Side-chain replacements in a nanobody modeled against acylphosphatase

The starting design is a 121-residue nanobody, numbered sequentially along its chain, modeled across a helix and the neighboring strand and loops of acylphosphatase from Paucilactobacillus nenjiangensis. All structures and binding changes described here are computational predictions, not observations.

Target sequence: MESIKITVTGRVQHVGFRWSVASLAQRLNIKGFVKNLPNGDVYIEAEGPTSMIAEFTKRVQNGPTPLASVEYVDVVNQPLQSFIDFQIR

Starting design: QVQLVESGGGLVQAGGSLRLSCAASGFTGPIRMIWWYRQAPGKEREWVAAILVEDGRTWYADSVKGRFTISRDNAKNTVYLQMNSLKPEDTAVYYCNVLTLGPGNSVKTYWGQGTQVTVSA

Predicted starting complex, target first:
């Protein structure tokens, strides 16, 4: 089990990005949340098995939808938060 | 109790049209996002089209852009995929995928069982 914080910069708001992240999280059994930040970035906290977290991060960085243009991804480890579901905030 | 039922698939000649339906029932939370995916034999499931319920924005994969149209009935029970100018490479099982929000904005997704589309040369 691993828990991470992800900040995504690019053309990532108003392109269905949060919804696509949430759909991906469900497929990979990832818990946590996704939200838009006031500066135009998207912020994610993700928790799950280490292999699923690695796949989740890879797909987010490559754009979970063709409509998003991810320019930059910042990933930081964190202690386990014990999330029980995945939310859109 | 939640059900997604795809229909409208079948055999059609290249250049033809089909309209797929995805009937949704038994949901307790609001439906927020609906996708169509497809899976050809021996290939991975691929994204085709999407619609955001709240404002009706739509998105399409490059391979279907200009030929396929996703739409939704205002009654919120059914989503459609209008497929025009069909090509043999569109042959696949087509699935609808629905995202809902539950209590506390928790996300859940659901898949239908799929409908076969076969396009003959």

The binder surrounds the target's helical Trp19 with Arg32 and Met33 of CDR1, Leu52 of CDR2, and Leu99 and Leu101 of CDR3. Its Trp35 rests on target Ser23, and framework Tyr37 hydrogen-bonds to target Arg27. Binder Trp47, Arg57 and Trp59 meet the target's loops, while CDR3 runs alongside the strand from Phe86 to Ile88. Each variant is compared with the working design, the best found up to that point.

The first variant, Asn105Leu in CDR3, appears to impair predicted binding. Asn105 holds target Ile88 through a backbone-to-backbone hydrogen bond and a second bond from its side chain. Leucine cannot make the latter, which may be why the model no longer places the binder reliably.

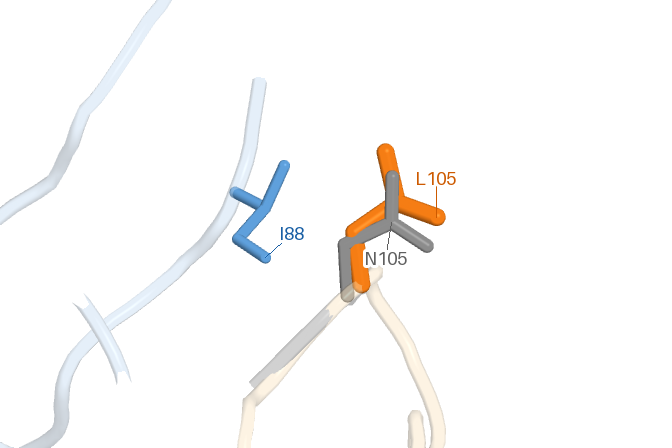
Asn105Leu beside target Ile88, with the old side chain gray, the new one orange and target residues blue. Here and below, any dashes link polar atoms that lie close in one sampled model; the text goes by what most predictions agree on, which may be fewer bonds.

For Gly104Glu, also in CDR3, the binding outlook is likely neutral. The glycine backbone hydrogen-bonds to target Gln87, whereas glutamate only grazes that residue, suggesting that the bond is dispensable. Glycine stays.

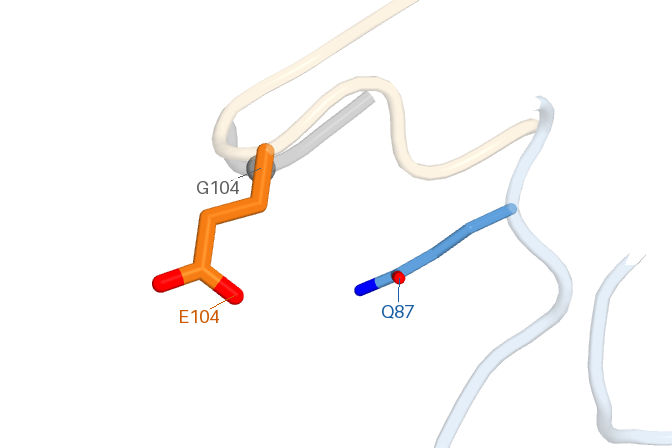
Gly104Glu beside target Gln87.

Introduced into the working design, Thr109Arg produces a predicted loss in binding. This CDR3 threonine lies against Gln26 of the target helix, and with arginine the binding arrangement becomes uncertain. A long, positive side chain may fit poorly so near target Arg27.

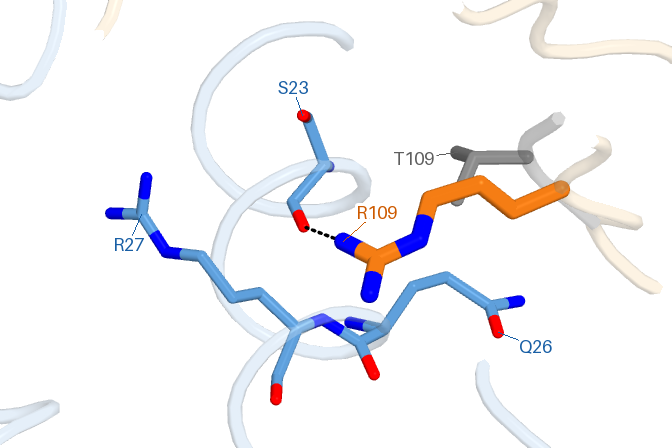
Thr109Arg with target Ser23, Gln26 and Arg27.

Modeled together, Arg32Phe and Val107Ser appear to weaken binding. Binder Arg32 leans on target Trp19, while Val107 nestles among target Ala22, Gln26, Phe86, Gln87 and Ile88, its backbone bonding to Gln26 and Phe86. The variant has no dependable docking position. Putting a small polar group in valine's largely nonpolar niche is a plausible cause, but the two replacements cannot be separated.

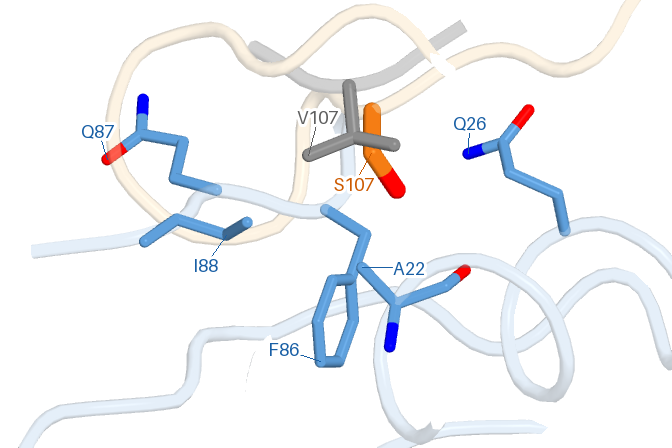
Val107Ser, laid onto the earlier design's pose, with target Ala22, Gln26, Phe86, Gln87 and Ile88.

The expected effect of Thr109Ser is neutral. Serine keeps the contact with target Gln26, although binder Val107 stops packing against target Phe86. Threonine's methyl group seems to add little, and the working design is unchanged.

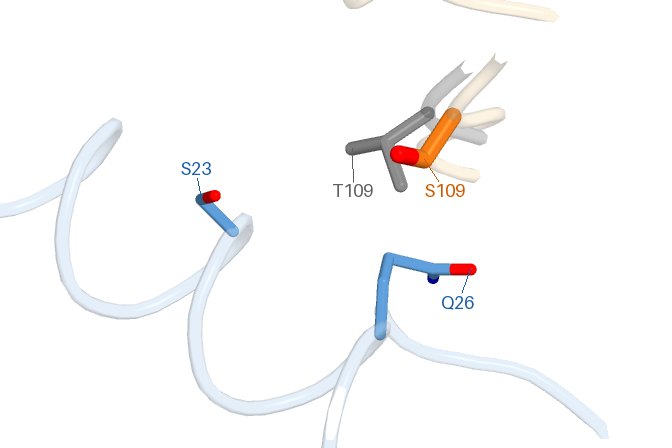
Thr109Ser with target Ser23 and Gln26.

Ser106Arg, in CDR3, produces a loss in computed binding. Serine sits against target Asp85, in the loop leading into the strand. Arginine would complement that charge, yet the model cannot settle on a complex, perhaps because the side chain is too large here.

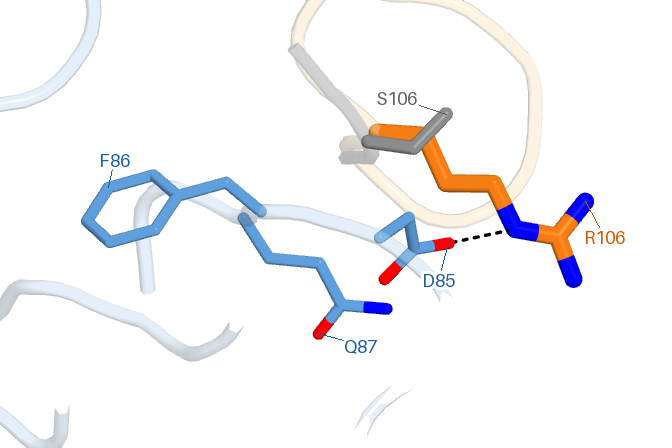
Ser106Arg with target Asp85, Phe86 and Gln87.

Arg32Gly, modeled alone in CDR1, appears to enhance binding. Arginine packs against target Trp19, whereas glycine hardly reaches it. The lost contact does not explain the gain, though relief of crowding or extra backbone freedom might. Gly32 enters the working design.

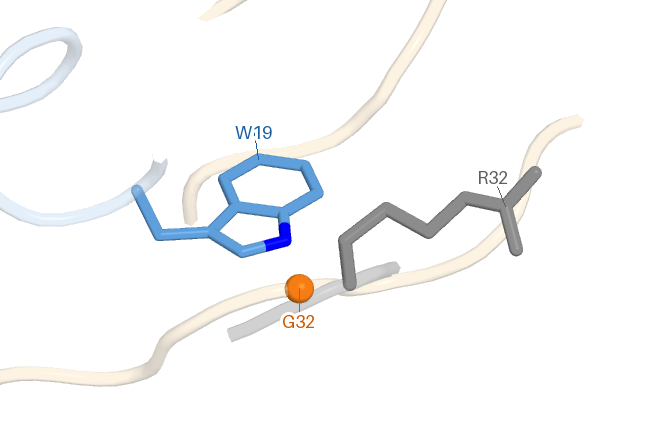
Arg32Gly beside target Trp19.

For Asn105Tyr, the binding outlook is likely negative. Tyrosine preserves the backbone pairing with target Ile88 but loses the side-chain hydrogen bond. As with leucine, the result suggests that asparagine's compact amide suits this strand better than a larger, more hydrophobic group. Asn105 is retained.

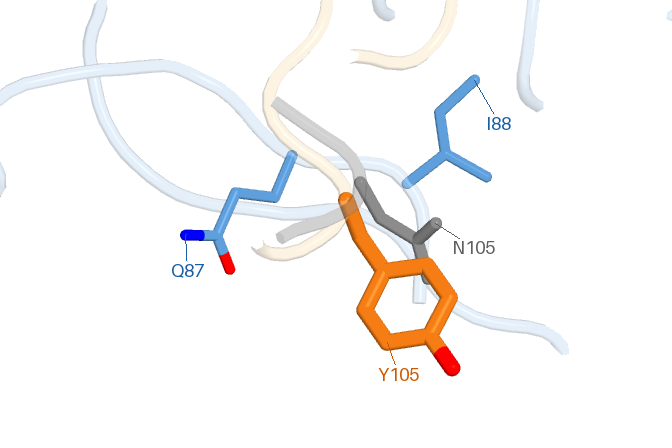
Asn105Tyr with target Gln87 and Ile88.

Introduced now alongside Gly32, Ser106Arg produces a predicted loss in binding. In this background serine both touches and hydrogen-bonds to target Asp85. Arginine forms a salt bridge with it instead, but neighboring binder Asn105 loses its side-chain bond to target Ile88. The charge pair apparently does not repay the disturbance along the strand.

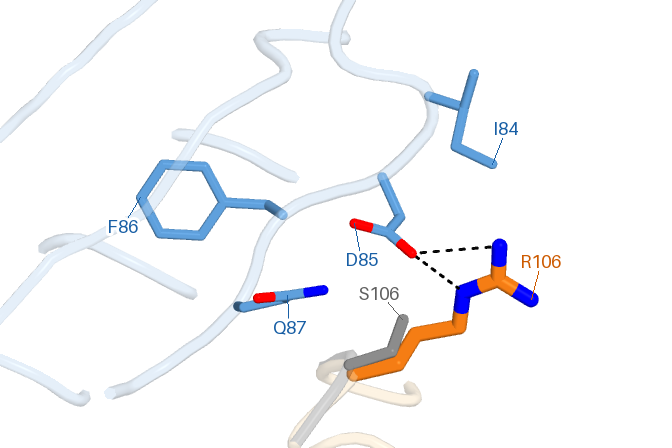
Ser106Arg with target Ile84, Asp85, Phe86 and Gln87.

Leu101Asn, in CDR3, appears to impair modeled binding severely. Leucine lies against the indole ring of target Trp19, and with asparagine no convincing complex emerges. The two side chains are similar in size, so the likely problem is the exchange of hydrocarbon for a polar amide that prefers water.

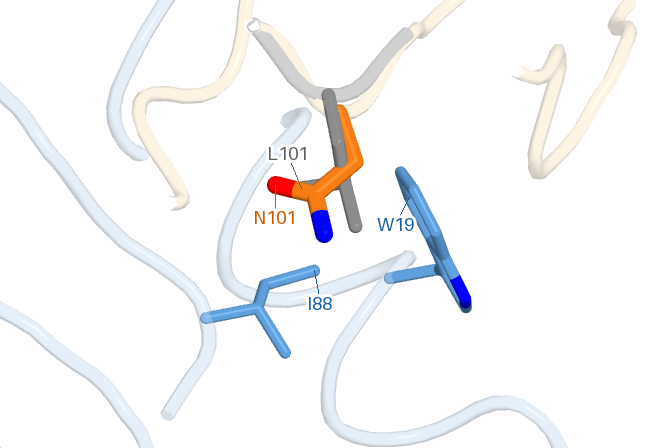
Leu101Asn with target Trp19 and Ile88.

The expected effect of Trp35Gln, in CDR1, is positive. Tryptophan simply rests on Ser23 of the target helix, whereas glutamine hydrogen-bonds to it. A slimmer, polar partner probably suits the serine hydroxyl better than a broad ring does. Gln35 is carried forward.

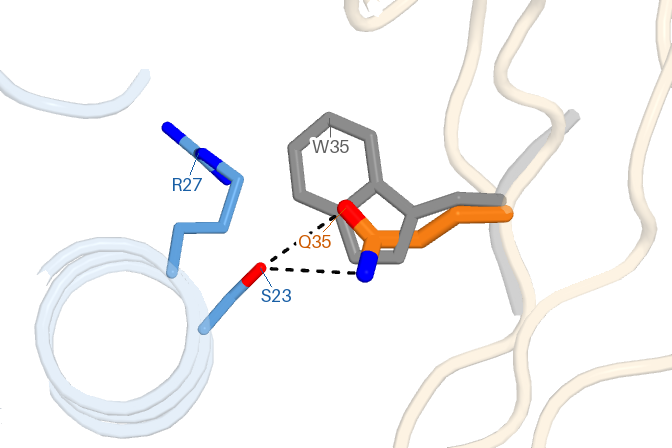
Trp35Gln with target Ser23 and Arg27.

Introduced into this working design, Thr109Asn lowers predicted binding. By now threonine only brushes target Gln26, and asparagine does the same, while elsewhere binder Trp59 loses its packing against target Leu67. The local contacts offer no explanation, though both replacements larger than threonine have fared worse. Thr109 stays.

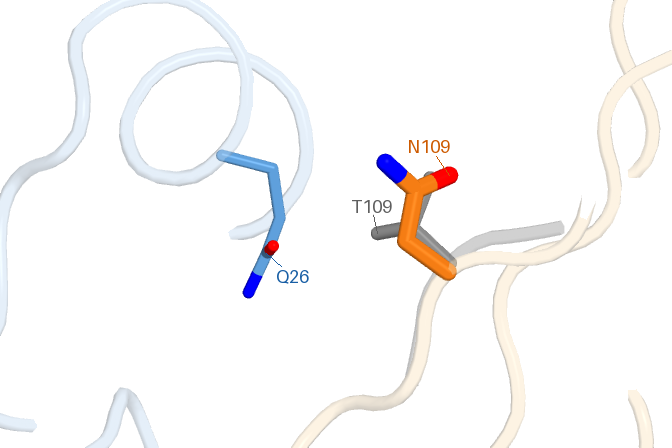
Thr109Asn beside target Gln26.

The next variant combines Gly32Thr with Arg57Thr in CDR2, and appears to weaken predicted binding. Thr32 restores packing against target Trp19, while Thr57 gives up most of the contact that arginine now makes with target Leu67. Binder Trp47 and Leu99 gain contacts with target Pro66 and Ala22, respectively. Added contacts evidently do not guarantee improvement, and neither replacement can be blamed alone. Both are dropped.

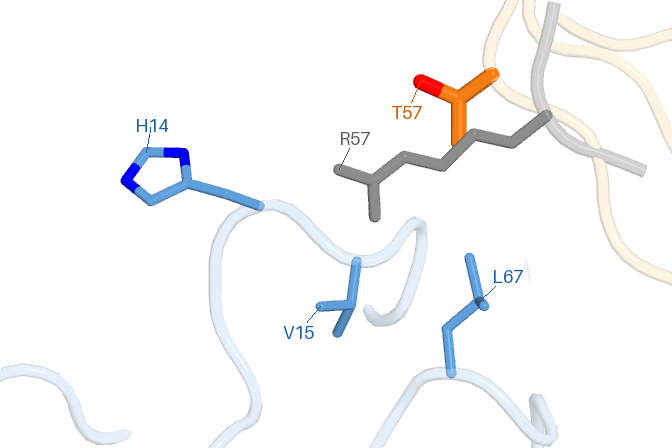
Arg57Thr with target His14, Val15 and Leu67.

For Arg57Ser with Thr58Phe, both in CDR2, the binding outlook is likely positive. Serine keeps only a trace of arginine's contact with target Leu67. Phenylalanine just reaches that leucine, where threonine had no steady partner, and binder Leu99 gains packing against target Ala22. Because the Ala22 contact also arose in the preceding variant, the contacts do not clearly explain the result. The pair joins the working design with the credit undivided.

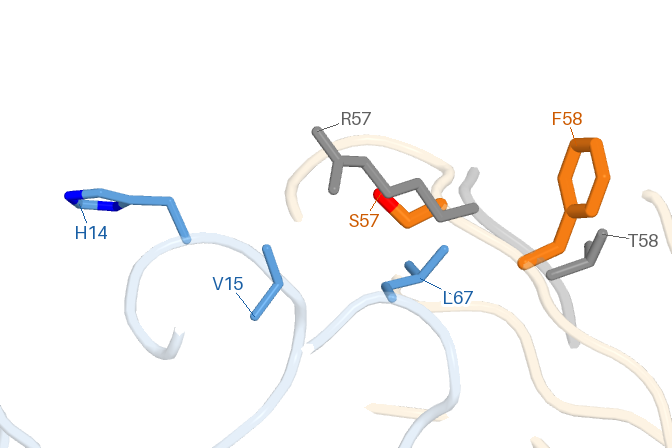
Arg57Ser and Thr58Phe with target His14, Val15 and Leu67.

Gly102Ser, in CDR3, produces no net change in computed binding. Neither residue makes a lasting contact with the target, so the added hydroxyl presumably has nothing to engage. Glycine is kept.

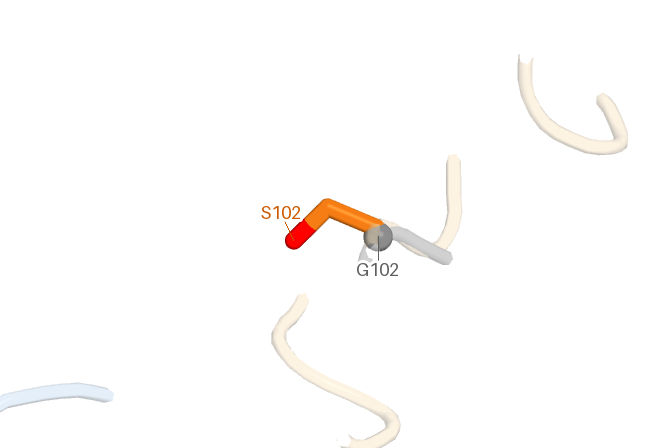
Gly102Ser, with no target residue close enough to be drawn.

Gly104Ser appears to leave predicted binding unaffected and is not adopted. Glycine now only skims target Gln87, as does serine. Taken with the glutamate variant, this suggests a tolerant position at the edge of the interface.

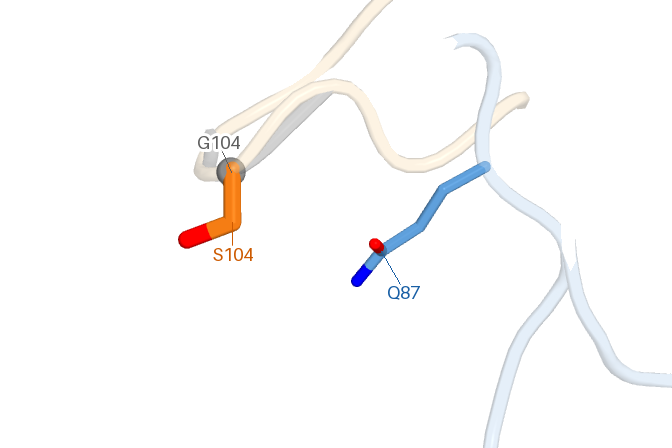
Gly104Ser beside target Gln87.

For Gly29Phe, in CDR1, the binding outlook is likely neutral. Neither glycine nor phenylalanine engages the target steadily, and an aromatic ring without a partner would be expected to add little. Gly29 remains.

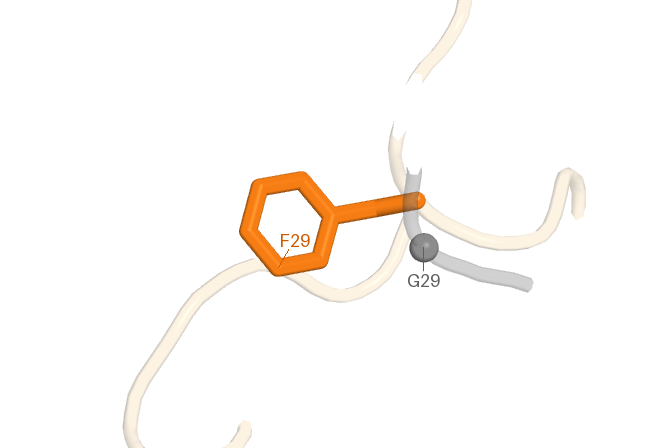
Gly29Phe, with no target residue close enough to be drawn.

The best design overall carries Arg32Gly, Trp35Gln, Arg57Ser and Thr58Phe. Its predicted binding is far better than that of the starting design, and its interface is modeled with confidence.

Final design: QVQLVESGGGLVQAGGSLRLSCAASGFTGPIGMIQWYRQAPGKEREWVAAILVEDGSFWYADSVKGRFTISRDNAKNTVYLQMNSLKPEDTAVYYCNVLTLGPGNSVKTYWGQGTQVTVSA

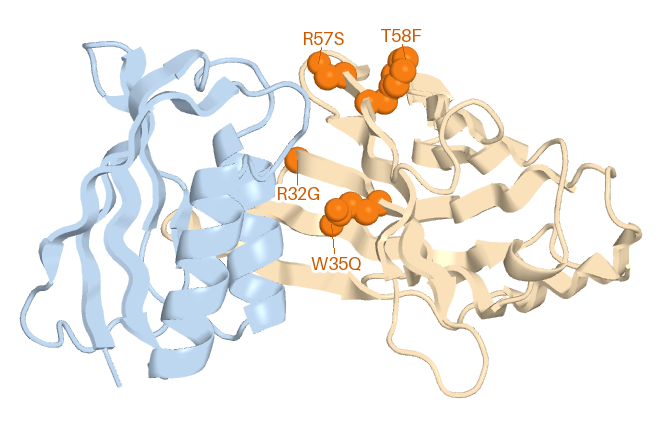
The final complex, with the target pale blue, the binder pale orange and the side chains that differ from the start as orange spheres.

The predictions favor a binder that covers target Trp19 with nonpolar side chains, here Met33, Leu52, Leu99 and especially Leu101, while leaving position 32 as glycine. Further along the helix they favor polar partners, with binder Gln35 bonding to target Ser23 and Tyr37 to target Arg27. Binder Trp59 covers the target loop from Thr65 to Leu67, and the adjacent Ser57 and Phe58 are supported only as a pair.

Along the target strand, the predictions favor backbone pairing and compact side chains: binder Asn105 opposite Ile88, Ser106 bonded to Asp85, and Val107 paired with Phe86 and filling the space between strand and helix. Binder position 109 suits threonine or serine, while 29, 102 and 104 tolerate the replacements tried without benefit. The changes to avoid are a polar amide at 101, hydrophobic bulk at 105, larger side chains at 109, and arginine at 106, even when it forms a salt bridge.